The target is a DsrE family protein from Gammaproteobacteria. Its site spans helices, loops and a strand, including acidic D49, D67 and E68, the A71–P73 stretch, and loop residues H95–N97.

Target sequence: MHIAIATTWGPTDTTRATLPFLHARAAREQGDSVTLMLLHDAVLLANGDTAQDIVAFGPPPLGPIFDELAADPQVDVVVCTPCVKVRRIAEGDLHANTRLGTLGDFHRAIRENNATVANYG

The starting design is a helical, 71-residue minibinder: GVIEELEREFEEVKREFRELKRRGASEKELRRFLRRSQQRLLRKVRESGDEEASEFWLKHIAKPIREELGA

Folding the sequences together gives this model.
């Protein structure tokens, strides 16, 4: 099965920033493939080492979870292009294992994979 | 095959990583190096379409790199 997960949560809410990644990891542990779309403030998590500084109350630190998912061949981490541009994030500063994309790319992934959708908005 | 290539290239990554550490590279520089090395090798895994190579990658290359990134 494929799950498409969209999130808008950035560093200002460390728990909500982490939950979509925990969901993606749980899906991977059960054999599902994942498209993880970072929108709005969530794009900040892909900027440099930002994820390494996210430690929520209760959940494990986000940095290692982010790196685990980004390294998985069955996980596609897509970072919203216009969201990156308006925040003036340099493409060279994005986590090497993510890719730029749009909501069009996200919707295509949903259609092509008959994905179940989860939204952390 | 793909697994043998990954093994050879990962040994080179480990050697370069040790050299960077010996020269006093910062944690930021080391993380950047590991992520870029992972990007290069992960691309080969994805292009192969080989399920066995993906399992090998996750267990023997990606996991050790991730543990180092989180240290």
């Amino acid at each position: 099965m494929h799950i498409a997960i969209a999130t808008t949560w950035g560093p200002t809410d460390t728990t909500r920033a982490t939950l979509p990644f925990l969901h993606a990891r749980a899906a991977r542990e059960q054999g599902d493939s994942v498209t993880l779309m970072l929108l709005h403030d969530a794009v900040l998590l892909a900027n440099g080492d930002t994820a390494q500084d996210i430690v929520a109350f209760g959940p494990p630190p986000l940095g290692p979870i982010f790196d685990e998912l980004a390294a998985d061949p069955q996980v596609d981490v897509v970072v919203c292009t216009p969201c990156v541009k308006v925040r003036r994030i340099a493409e060279g500063d994005l986590h090497a294992n993510t890719r730029l994309g749009t909501l069009g790319d996200f919707h295509r992934a949903i259609r092509e994979n008959n994905a179940t959708v989860a939204n952390y908005g | 095959g793909v697994i043998e290539e990954l093994e050879r290239e990962f040994e080179e990554v480990k050697r370069e990583f040790r050299e960077l550490k010996r020269r006093g590279a910062s944690e930021k520089e080391l993380r950047r190096f590991l992520r870029r090395s992972q990007q290069r090798l992960l691309r080969k895994v994805r292009e192969s379409g080989d399920e066995e190579a993906s399992e090998f990658w996750l267990k023997h290359i990606a996991k050790p790199i991730r543990e180092e990134l989180g240290a």

Nothing here is measured; structures and binding outcomes alike are computational predictions. Each mutant is compared with the reference, the best design so far. Residues belong to the binder unless marked as the target's.

## Mutant 1

Q: K28 grazes target D49, R35 salt-bridges target D49 and D67, Q38 hydrogen-bonds target N97, and R46 bonds to target backbone at D72 and V75. Is K28R, R35F, Q38T, R46Y a downgrade?

A: Yes, a predicted downgrade. No reliable binding arrangement emerges. Aromatic rings probably cannot replace the arginines' polar contacts, though no single change can be blamed.

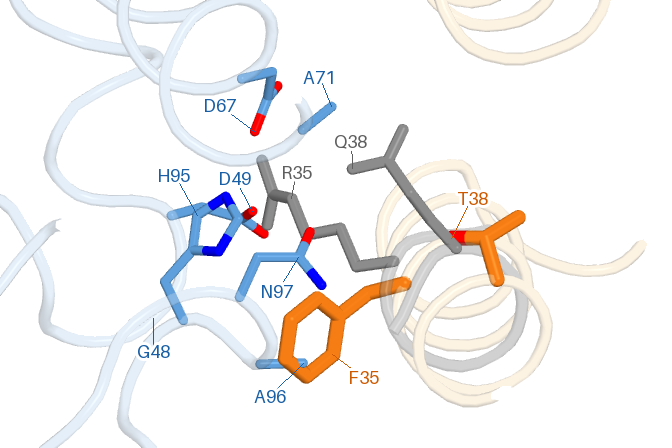
R35F and Q38T, overlaid on the earlier pose near target D49, D67 and N97, with old side chains gray, new ones orange and target residues blue. Throughout, dashed lines are the polar contacts of just the one model drawn; the discussion ignores those that don't recur across predictions.

## Mutant 2

Q: Q39 hydrogen-bonds target A96's backbone, and L42 rests against target A71 and P73. Do Q39E and L42M help, hinder, or neither?

A: They hinder predicted binding, leaving the placement uncertain. Glutamate cannot donate glutamine's hydrogen bond, and flexible methionine may fit less snugly.

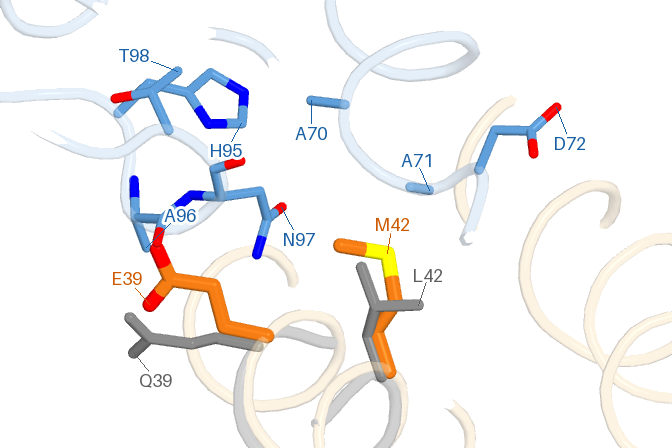
Q39E and L42M, overlaid on the earlier pose near target A71 and A96.

## Mutant 3

Q: Q38 and W57 touch target A71, L58 meets target D72 and P73, and R66 meets target E68. True or false: Q38N, W57Y, L58I and R66W together weaken binding?

A: True, predicted binding is weaker. Without a dependable pose, the contacts cannot say which change matters.

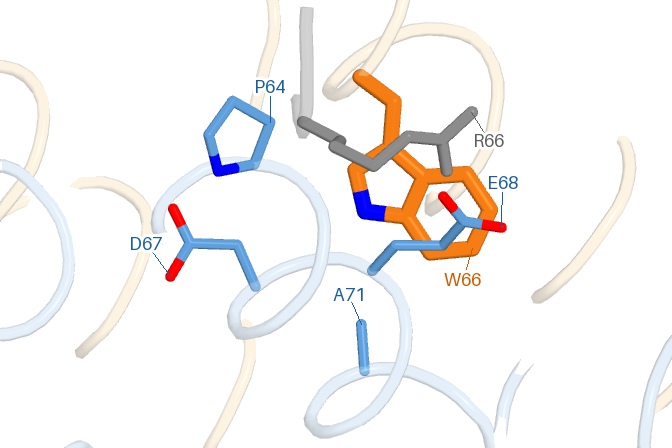
R66W beside target P64, D67 and E68.

## Mutant 4

Q: Neither E27 nor G70 steadily touches the target. Were the binder to carry E27K and G70N, how would it fare?

A: Better, by prediction, so this becomes the reference. N70 reaches target P64, K27 makes no lasting contact, and Q38 loses its hydrogen bond to target N97. Added packing or a more positive charge may help.

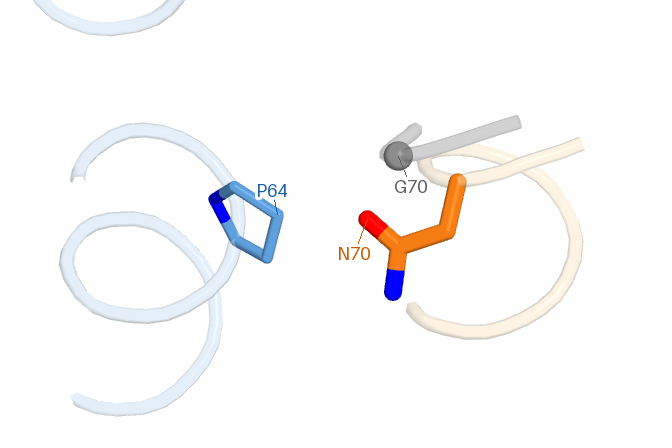
G70N beside target P64.

## Mutant 5

Q: R35 pairs with target D49 and D67, while R36 hydrogen-bonds target G92's backbone. Should R35H with R36E count as a downgrade?

A: No, a computed upgrade, and both carry forward. H35 lies against target H95 and bonds through its backbone to target N97; E36 skims target A96. R31 gains a salt bridge to target D67 and Q38 regains its hydrogen bond, perhaps compensating for the lost arginines.

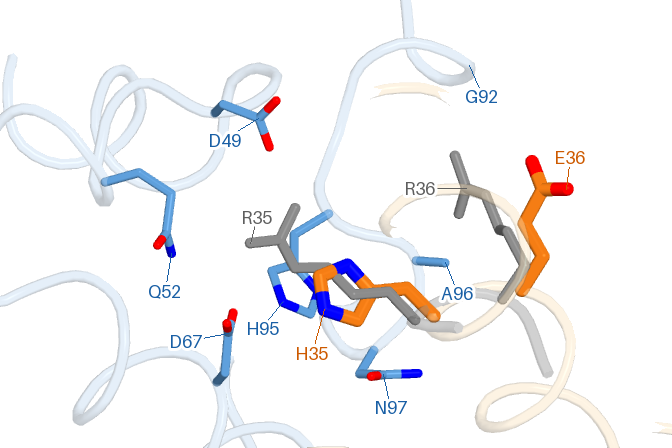
R35H and R36E near target G92, H95 and N97.

## Mutant 6

Q: H35 touches target H95, E36 skims target A96, and R66 meets target E68. What is the verdict on H35R, E36R and R66W?

A: A predicted help, giving a new reference. R35 recovers both salt bridges and hydrogen-bonds target G48 and H95, while W66 settles against target D67. Only R66W distinguishes this design from mutant 4, suggesting that the broad ring adds useful packing.

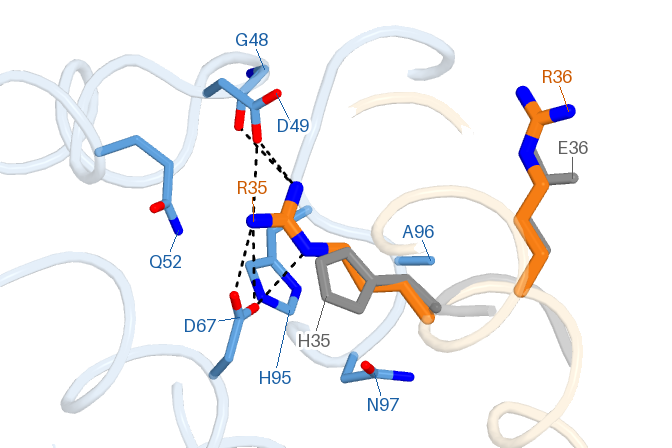
H35R and E36R near target D49, D67 and H95.

## Mutant 7

Q: R31 and R35 both pair with target D49, and Q38 bonds to target N97. True or false: R31Y, R35S and Q38N leave binding weaker?

A: True, much weaker in the prediction, with no convincing pose. Removing two positive charges from an acidic patch is a plausible cause.

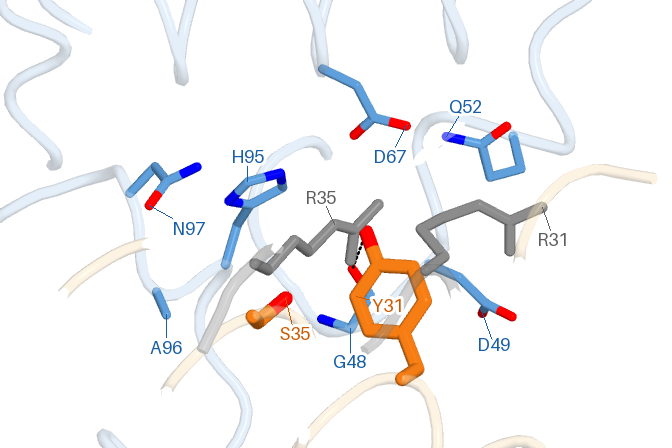
R31Y and R35S near target D49, Q52 and D67.

## Mutant 8

Q: L42 covers target A71 and P73, and W66 leans on target D67. How would a binder with L42S and W66Y fare?

A: It is expected to fare far worse, and its position is unresolved. Both side chains shrink, probably sacrificing nonpolar packing.

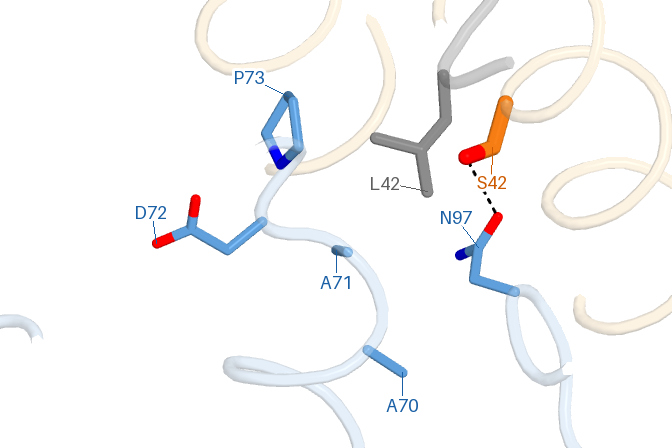
L42S beside target A71 and P73.

## Mutant 9

Q: R35 bridges target D49 and D67; W57 hydrogen-bonds target A71's backbone and rests on target P73. Is R35S with W57I a step down?

A: Yes, a large predicted step down. S35 bonds to target H95 but forms no salt bridges, I57 has no stable contact, and Q38 loses its contacts. Serine lacks the charge and isoleucine the ring NH, so both may contribute.

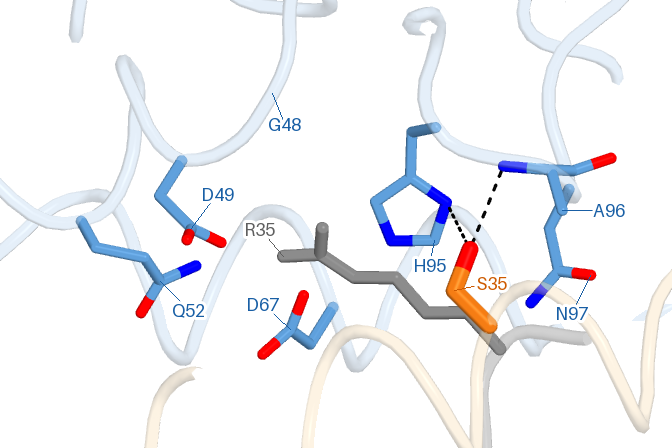
R35S near target D49, D67 and H95.

## Mutant 10

Q: L42 and W57 both contact target A71 and P73. Are L42Y and W57V a help, a hindrance, or neither?

A: A major computed hindrance, with no trustworthy pose. Tyrosine may crowd this patch, while valine lacks tryptophan's reach and hydrogen-bond donor.

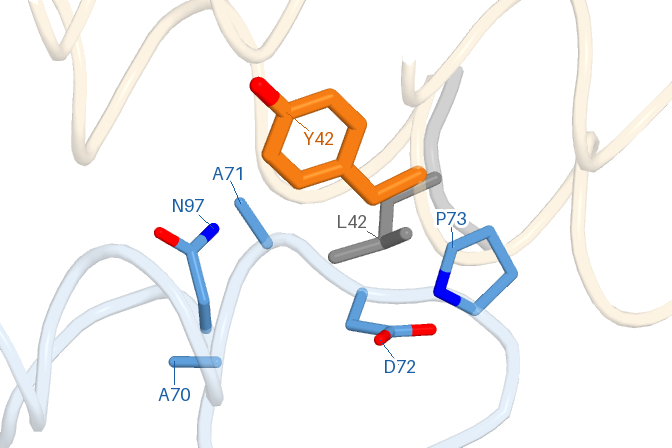
L42Y, overlaid on the earlier pose near target A71 and P73.

## Mutant 11

Q: R31 pairs with target D49 and touches target Q52; R36 brushes target G92 and A96. True or false: with R31N and R36F, the binder binds less well?

A: True, far less well as modelled. F36 rests on target A96, but N31 makes no steady contact, and R35 loses bonds to target G48 and N97. The new packing apparently cannot offset the polar losses.

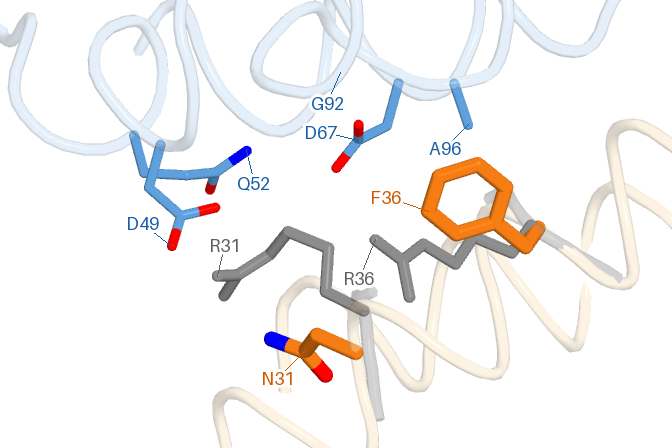
R31N and R36F near target D49, Q52 and A96.

## Mutant 12

Q: R35 engages target D49, D67 and H95, and S54 touches target P73. How would R35N with S54D compare with the reference?

A: Far worse, by prediction. D54 adds a hydrogen bond to target Q74, but N35 only grazes the target's H95–N97 loop. Losing arginine's network probably outweighs the gain.

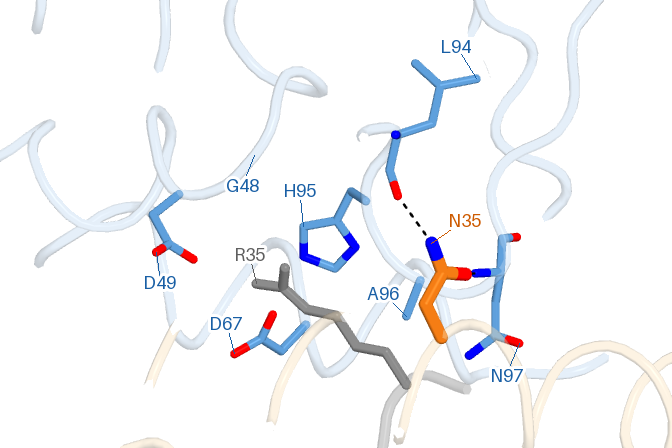
R35N near target D49, D67 and H95.

## Mutant 13

Q: G1, F17 and R43 have no lasting target contacts, and E51 brushes target Q74. Do G1S, F17L, R43K and E51Q amount to a downgrade?

A: No, a predicted upgrade, and this becomes the reference. None of the new residues steadily touches the target. Elsewhere, K28 meets target D49, while R35 and Q38 shed some contacts. The contacts do not explain the gain.

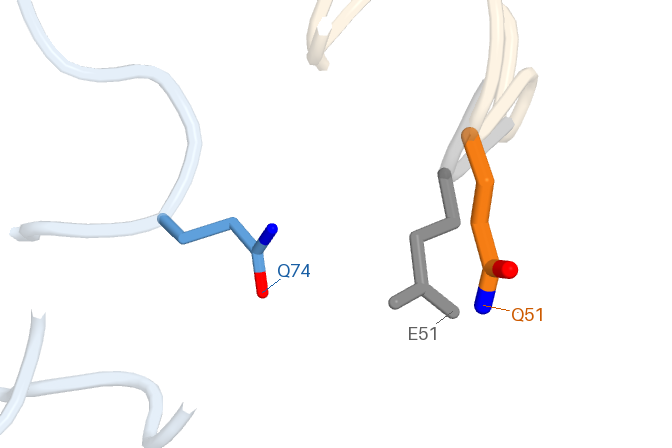
E51Q beside target Q74.

## Mutant 14

Q: R35 pairs with target D49 and D67, E55 has no steady target partner, L58 meets target D72, and W66 meets target D67. What is the verdict on R35E, E55D, L58I and W66R?

A: A severe predicted hindrance. E35 still contacts the target's H95–N97 loop, I58 shifts to target P73, and R66 to target E68. Glutamate may be repelled by the acidic patch, and the previously favorable tryptophan is gone.

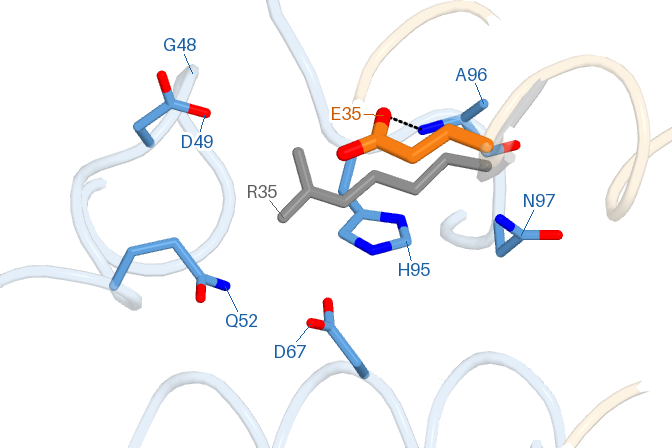
R35E near target D49, D67 and H95.

## Mutant 15

Q: R32 grazes target G92, L58 rests on target D72, and K63 brushes target E68. True or false: R32L, L58A and K63A weaken binding?

A: True, computed binding falls sharply, and no clear pose remains. Reduced packing, lost positive charge, or both could be responsible.

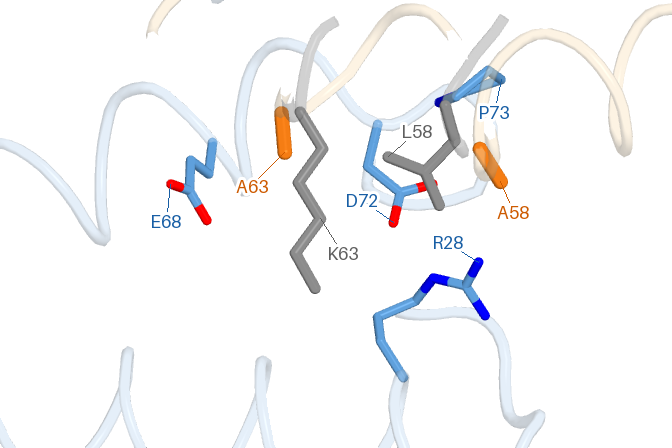
L58A and K63A, overlaid on the earlier pose near target E68, D72 and P73.

## Mutant 16

Q: R31 salt-bridges target D49, and L42 nestles among target A71, P73 and N97. Were the binder to carry R31N and L42H, how would it fare?

A: Far worse is the prediction, with no reliable placement. The likely costs are a lost charge pair and a polar ring where leucine fitted.

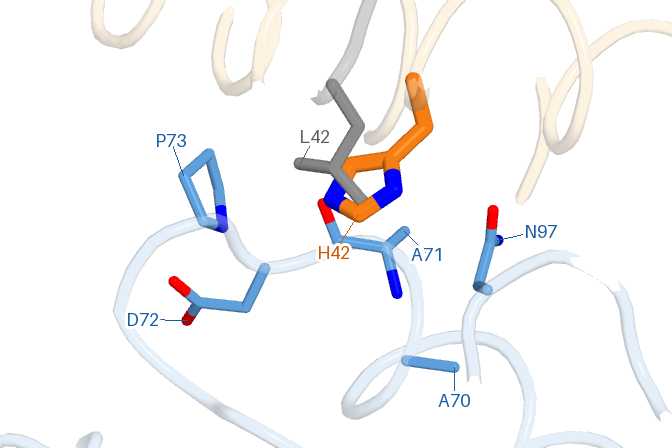
L42H beside target A71, P73 and N97.

## What the target wants

The best design is mutant 13, predicted to bind far better than the start. It carries G1S, F17L, E27K, R43K, E51Q, R66W and G70N.

Final sequence: SVIEELEREFEEVKRELRELKRRGASKKELRRFLRRSQQRLLKKVRESGDQEASEFWLKHIAKPIWEELNA

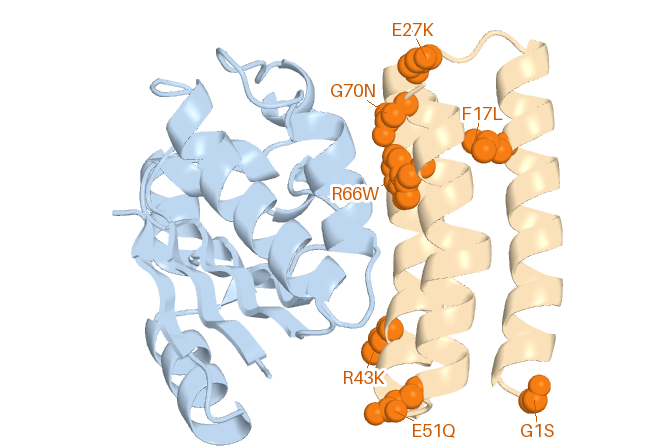
The final complex, with the target pale blue, the binder pale orange and side chains that differ from the start as orange spheres.

The predictions favor arginines at binder positions 31 and 35, on the second helix, facing the target's acidic D49 and D67 patch. Histidine at 35 is tolerated alongside E36, with R31 reaching target D67 instead.

Around target A71–P73, they favor L42, W57 and L58 for packing, with W57 and R46 donating hydrogen bonds to target backbone. Q39 does likewise at target A96. On the third helix, W66 against target D67 has the clearest individual support, while N70 extends the interface to target P64.

They disfavor neutral replacements for R31, serine, asparagine or glutamate at 35, polar or aromatic residues at 42, and smaller side chains at 57. These changes always come with others, so the warnings rest on recurring patterns rather than isolated tests.